# Exploring a minibinder interface with EmbR

The target is the probable regulatory protein EmbR from Nocardia, or possibly one domain of it. Its binding site combines largely hydrophobic strands with neighboring loops.

Target sequence: MNTDPETDARRGTIRHHRPPIPLRRPHRPTVDPVGAESDSIAALRLSDGRVLLVPACGLRIGRTRDNDLVLDDPRVSRTHARLVLRGTGVVVHDLRSVNGVYVNGAQITGHVTLSHGDVLNIGITTLRFERIPSR

The starting minibinder has 92 residues: QHYSPQVQALIALHRMRSDEAALRRVLSALEREGGKFSPENRRRIARIRRRLDEEGLSPRELADAHMKLVSLPWLARDRRLAERIVLRVAAQ

The binder's first helix lies against the target's Ile41, Val51, Ile132 and Ser134, while its fourth helix meets Leu52 and Leu53. Every mutation is in the binder, and each mutant is compared with the working design, the best one so far. All structures, gains, losses and unchanged outcomes here are computed rather than measured.

## 1. Leu10Tyr and Asp64Glu

Leu10 in helix 1 grazes the target's Ile41 and Val51, while Asp64 in helix 4 has no steady partner. What happens when Leu10Tyr and Asp64Glu enlarge both?

The mutant is expected to be a far weaker binder, and its placement is uncertain. Tyrosine may crowd the interface, but the two effects cannot be separated.

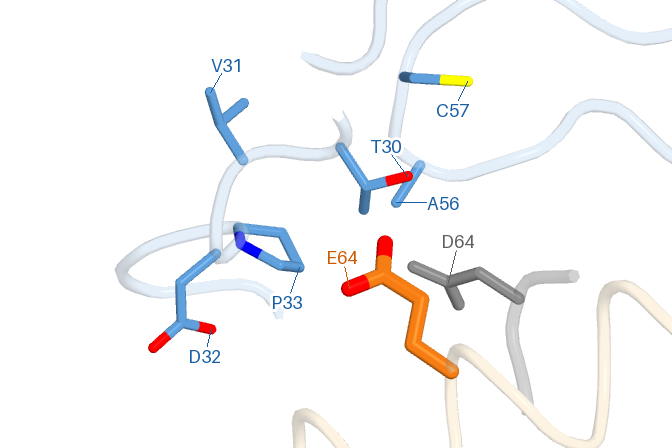
Asp64Glu is shown with the old side chain gray, the new one orange, and target residues, including Pro33 and Ala56, blue. Throughout, dashed lines are the polar contacts of just the one model drawn; the description keeps to bonds found in a majority of the models.

## 2. Val7Pro

Val7 in helix 1 rests against the target's Val51 and Ile132. How does Val7Pro fare?

It is predicted to impair binding severely, leaving no reliable pose. Proline lacks the backbone hydrogen that helices use for bonding, so it may distort this contact region.

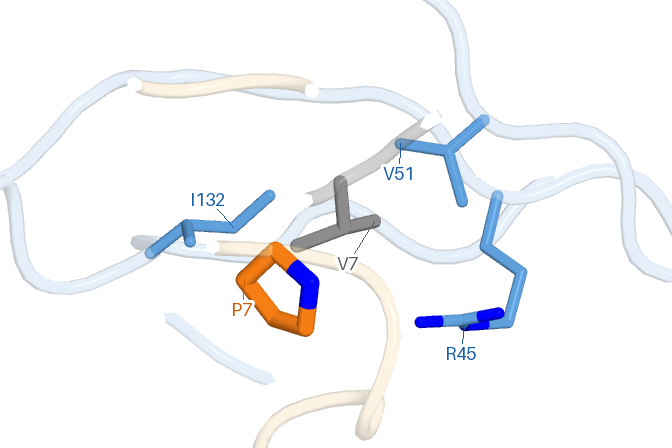
Val7Pro appears with target residues Arg45, Val51 and Ile132.

## 3. Arg15Ile

Arg15 in helix 1 hydrogen-bonds to the target's Ser134 backbone and leans on Arg135. What does the hydrophobic swap Arg15Ile do?

A much weaker binder is expected. The new contacts are unresolved, but isoleucine's side chain cannot donate a hydrogen bond, which plausibly costs an anchor.

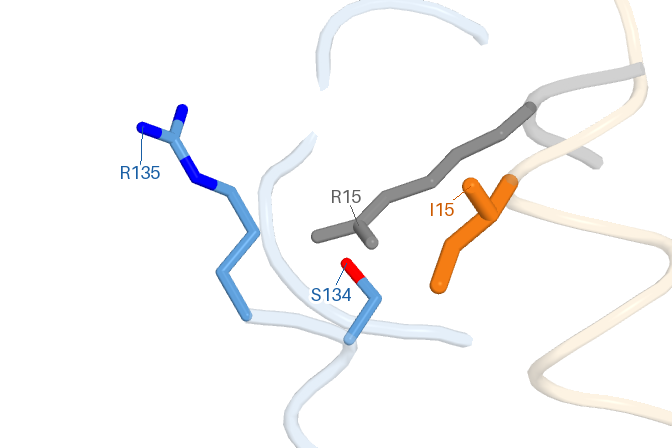
Arg15Ile is drawn beside the target's Ser134 and Arg135.

## 4. Tyr3Phe

Tyr3, in the binder's opening loop, lies against the target's Ile132. Does removing its hydroxyl through Tyr3Phe matter?

Predicted binding suffers greatly, and no clear pose emerges. Phenylalanine retains the aromatic ring, so the original packing contact does not explain the loss.

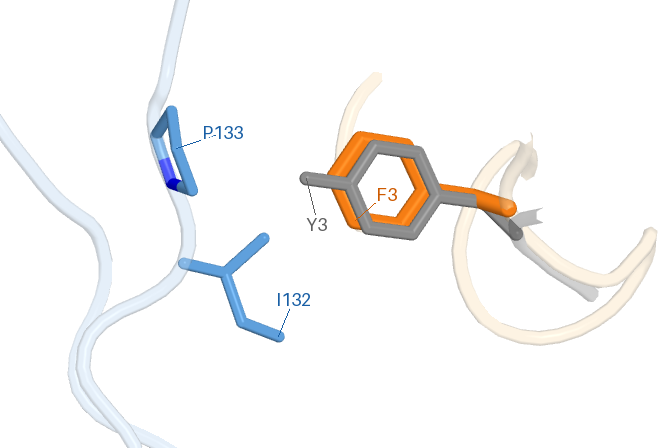
Tyr3Phe is shown with the target's Ile132 and Pro133.

## 5. Lys68Pro

Lys68 in helix 4 only brushes the target's Leu53 and Cys57. What follows from Lys68Pro?

This mutant is expected to bind far more weakly and cannot be placed reliably. Proline probably disturbs the helix that presents the binder's Met67 and Ser71 to the target's Leu53.

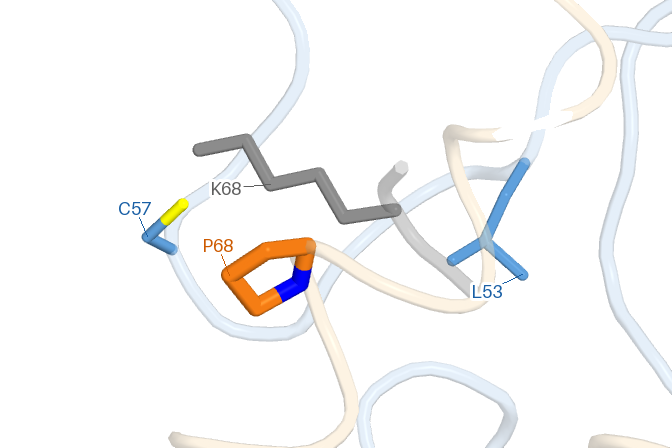
Lys68Pro is overlaid on the earlier pose, near target residues Leu53 and Cys57.

## 6. Arg17Trp and Glu55Gln

Arg17 in helix 1 lightly touches the target's Ser38 and Asp39, while Glu55 in helix 3 makes no lasting contact. What if Arg17Trp and Glu55Gln remove both charges?

The pair is predicted to impair binding, with the pose left in doubt. Losing a positive charge near the target's Asp39 could matter, though either mutation may be responsible.

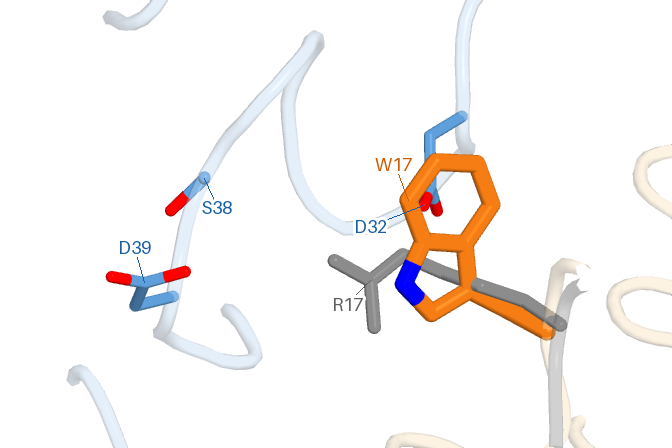
Arg17Trp is laid onto the earlier pose with target residues Asp32, Ser38 and Asp39.

## 7. Glu55Met

Given that Glu55 has no steady partner on the target, what does Glu55Met do alone?

It is expected to yield a weaker binder, without a dependable pose. Contacts offer no explanation, although both mutants lacking this negative charge fare worse, hinting at an electrostatic role.

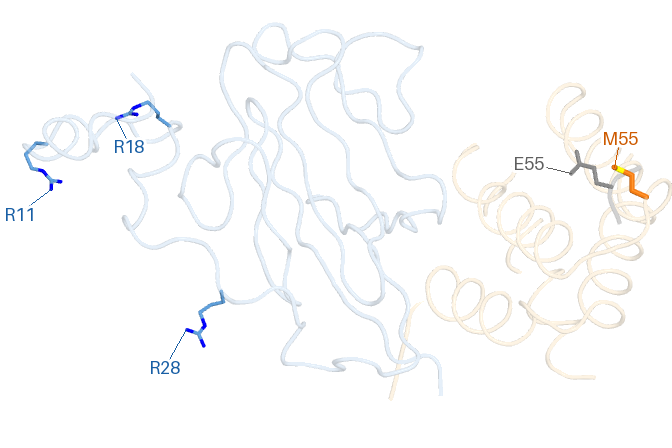
Glu55Met appears with the target's Arg11, Arg18 and Arg28.

## 8. Asp64Asn

Asp64 likewise lacks a persistent target contact. How does Asp64Asn, similar in size but uncharged, compare?

It is predicted to impair binding sharply, and its placement is unclear. The charge may matter, but no contact shows why. The starting sequence remains the working design.

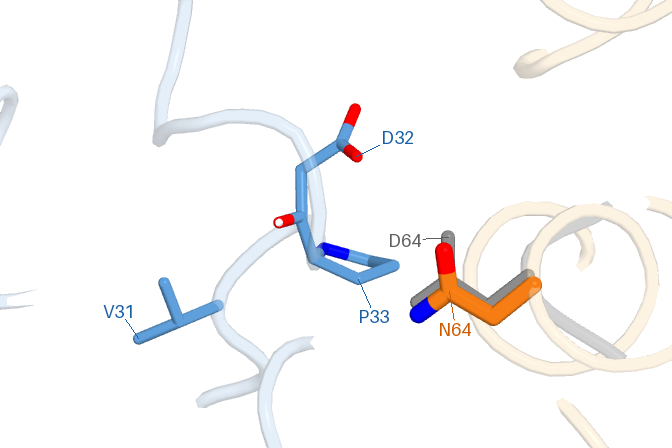
Asp64Asn is superimposed on the earlier pose beside target residues Val31, Asp32 and Pro33.

## 9. Ile11Arg and Arg24Leu

Ile11 in helix 1 sits against the target's Ile132 and Ser134, while Arg24 in helix 2 has no regular partner. What comes of Ile11Arg with Arg24Leu?

The mutant is expected to be a stronger binder and becomes the working design. Arg11 keeps the packing and adds hydrogen bonds to the target backbone at Pro133 and Arg135, while Leu24 stays unengaged. As the pose shifts, the binder's Tyr3 leaves the target's Ile132, and Arg15 moves its packing from the target's Arg135 to Ser134. Arginine's hydrocarbon stem and polar tip may suit this spot, though its effect is not isolated here.

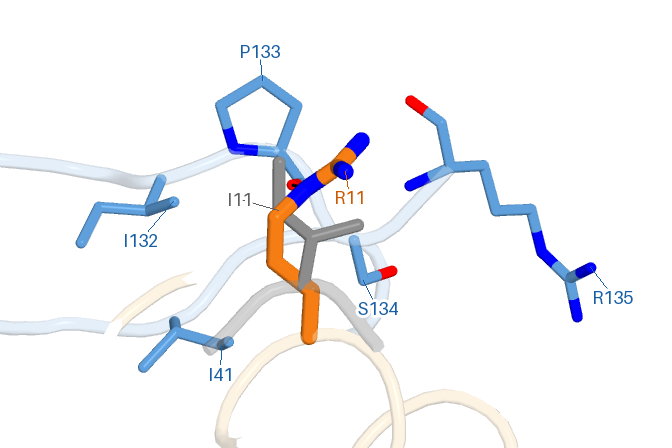
Ile11Arg is shown with target residues Ile41 and Ile132 through Arg135.

## 10. Ser18Asn

Ser18, in the loop after helix 1, has no consistent contact with the target. Does Ser18Asn make a difference?

Predicted binding is essentially unchanged, so the mutation is not kept. Asn18 also finds no partner, which may explain this, although the pose shifts and the binder's Arg60 reaches the target's Ala36.

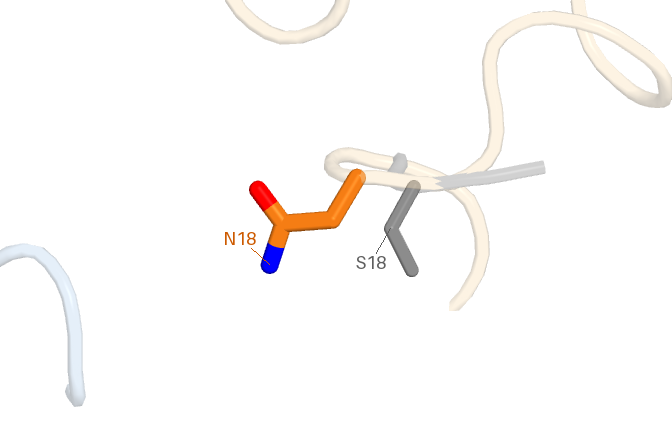
Ser18Asn is shown with no target residue near enough to draw.

## 11. Leu72Tyr and Leu81Ile

Leu72, in the loop after helix 4, skims the target's Leu52, and Leu81 in helix 5 has no steady contact. How do Leu72Tyr and Leu81Ile affect things?

Together they are predicted to improve binding, and both carry forward. In an adjusted pose, Tyr72 rests on the target's Leu52 and Asp68, while Ile81 gains no partner. The larger ring probably fills space better, but Ile81 could contribute indirectly.

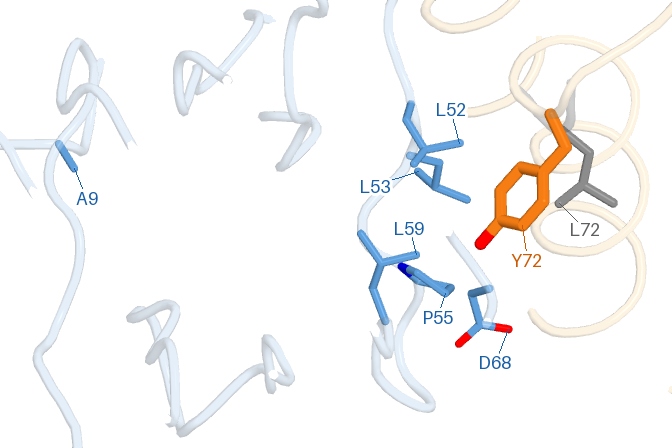
Leu72Tyr appears among target residues including Leu52, Leu53 and Asp68.

## 12. Arg11Ile and Ser18Asn

Arg11 now contacts the target's Ile132 and Ser134 and bonds to its Pro133 backbone, while Ser18 remains unengaged. What happens with Arg11Ile and Ser18Asn?

A weaker binder is expected, and neither mutation stays. Ile11 nestles against the target's Ile41, Ile132 and Ser134 in a shifted pose, but the hydrogen bond is gone. Since Ser18Asn was neutral earlier, losing arginine is the likelier cause.

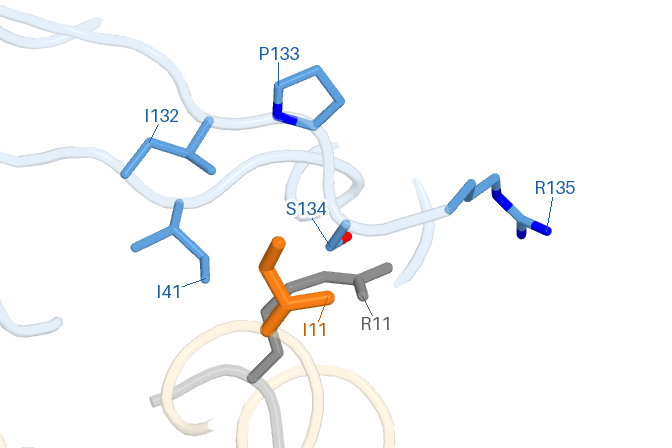
Arg11Ile is drawn with target residues including Ile41, Ile132 and Pro133.

## 13. Pro73Ile and Arg79Trp

The binder's loop residue Pro73 grazes the target's Arg50, and Arg79 in helix 5 holds a like charge close to it. What do Pro73Ile and Arg79Trp bring?

They are predicted to impair binding greatly, with no trustworthy pose. Lost loop rigidity or tryptophan's bulk might outweigh any relief from repulsion.

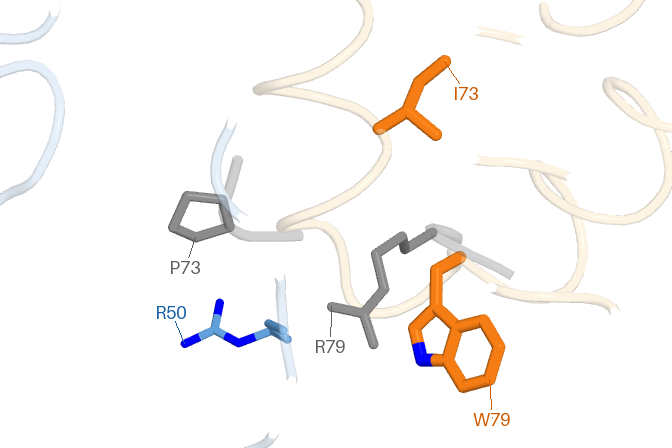
Arg79Trp and Pro73Ile are overlaid on the earlier pose near the target's Arg50.

## 14. Gln6Val and Ser71Tyr

Gln6 in helix 1 touches the target's Val51 and hydrogen-bonds to its backbone. Ser71 in helix 4 does likewise at Leu53 and also touches Leu52. How does the interface respond to Gln6Val and Ser71Tyr?

The mutant is expected to be a much weaker binder, and its contacts are uncertain. Valine cannot reproduce a side-chain hydrogen bond, and tyrosine may not fit where serine did. Either could be responsible.

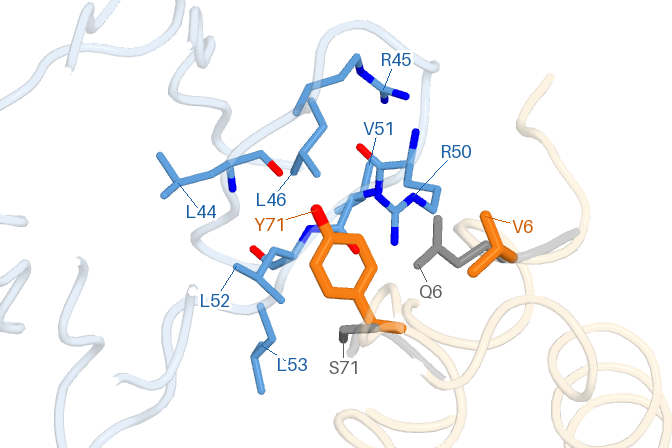
Ser71Tyr and Gln6Val are laid onto the earlier pose along target residues including Val51, Leu52 and Leu53.

## 15. Arg11Lys and Tyr72Trp

Arg11 engages the target from Ile132 to Ser134, and Tyr72 meets its Leu52 and Asp68. What is the effect of the chemically similar pair Arg11Lys and Tyr72Trp?

Predicted binding drops steeply. Lys11 keeps the bond to the target's Pro133 but trades Ser134 for Ile41, while Trp72 trades the target's Asp68 for Leu69. The pose shifts, and among other losses the binder's Ser71 gives up its bond to the target's Leu53. This wider rearrangement may explain the drop, without singling out either mutation.

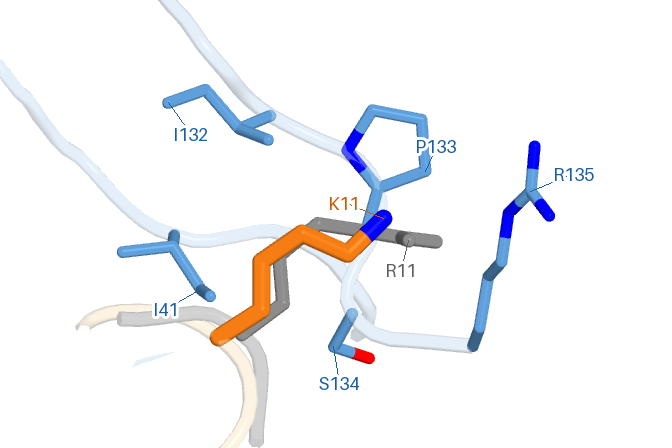
Arg11Lys appears with target residues including Ile41, Ile132 and Pro133.

## 16. Asp64Glu

In the working design, Asp64 just reaches the target's Leu53 and Ala56. What does Asp64Glu do by itself?

It is predicted to improve binding and is kept. With a shift in pose, Glu64 lies against the target's Pro33 and Pro55 and hydrogen-bonds to the backbone of Val34 and Ala56. The extra methylene apparently lets it bridge two target loops. The first mutant carried this mutation too, so Leu10Tyr or the different background may account for that loss.

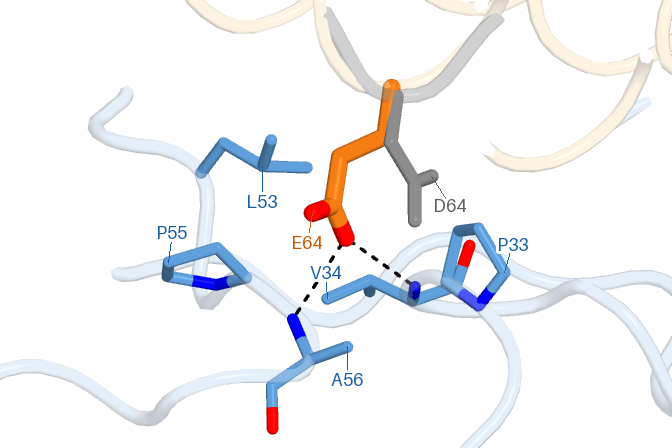
Asp64Glu is shown with the old binder laid onto the new pose, amid target residues Pro33, Val34, Leu53, Pro55 and Ala56.

## 17. Glu20Pro and Leu57Ile

Neither Glu20 in helix 2 nor the loop residue Leu57 steadily touches the target. Where do Glu20Pro and Leu57Ile lead?

Binding is expected to stay about the same, and neither is retained. Both positions remain unengaged, a likely reason, although a pose shift brings the binder's Glu64 against the target's Ala56.

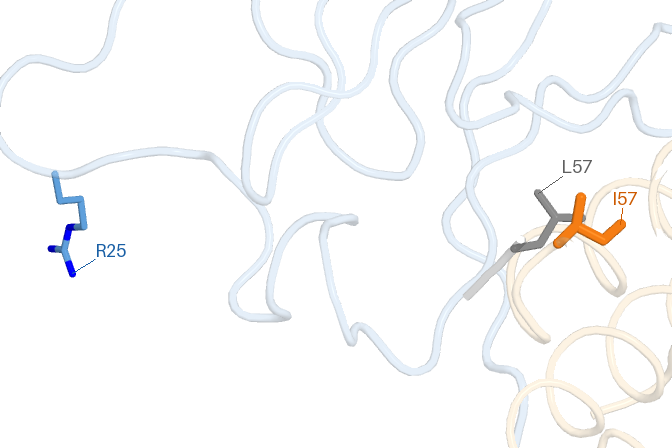
Leu57Ile is drawn with the target's Arg25.

## What this target wants

The best design carries Ile11Arg, Arg24Leu, Asp64Glu, Leu72Tyr and Leu81Ile, and is expected to be a far stronger binder than the start, with a confidently modelled interface.

Final sequence: QHYSPQVQALRALHRMRSDEAALLRVLSALEREGGKFSPENRRRIARIRRRLDEEGLSPRELAEAHMKLVSYPWLARDRRIAERIVLRVAAQ

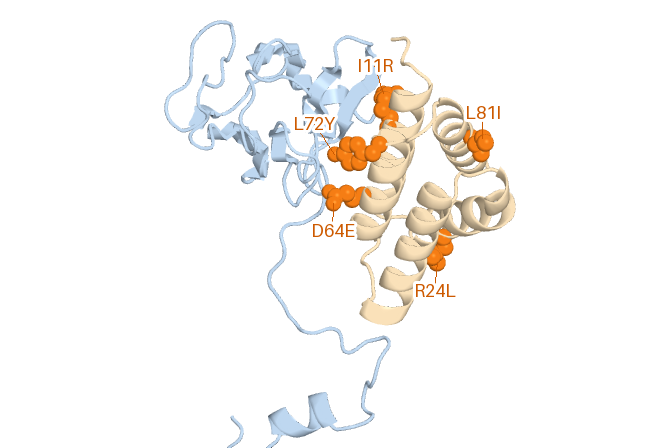
The final complex shows the target in pale blue, the binder in pale orange, and side chains that differ from the start as orange spheres.

The predictions favor hydrophobic packing surrounded by hydrogen bonds to the target's backbone. The binder's nonpolar Val7 and Met67 cover the target's strands, while polar Gln6 and small Ser71 bond to the backbone at Val51 and Leu53. Along helix 1, Arg11, His14 and Arg15 supply hydrogen bonds to the target's Pro133 and Ser134, and Arg17 forms a salt bridge with its Asp39. On helix 4, glutamate at position 64 offers the reach to bridge two loops, with Arg60 engaging one of them. Tyrosine appears to suit binder position 72, although it was introduced only in a pair.

The predictions disfavor proline within the contacting helices and hydrophobic replacements for the hydrogen-bonding residues. They also counsel care with seemingly mild changes, such as removing Tyr3's hydroxyl or the negative charges at binder positions 55 and 64.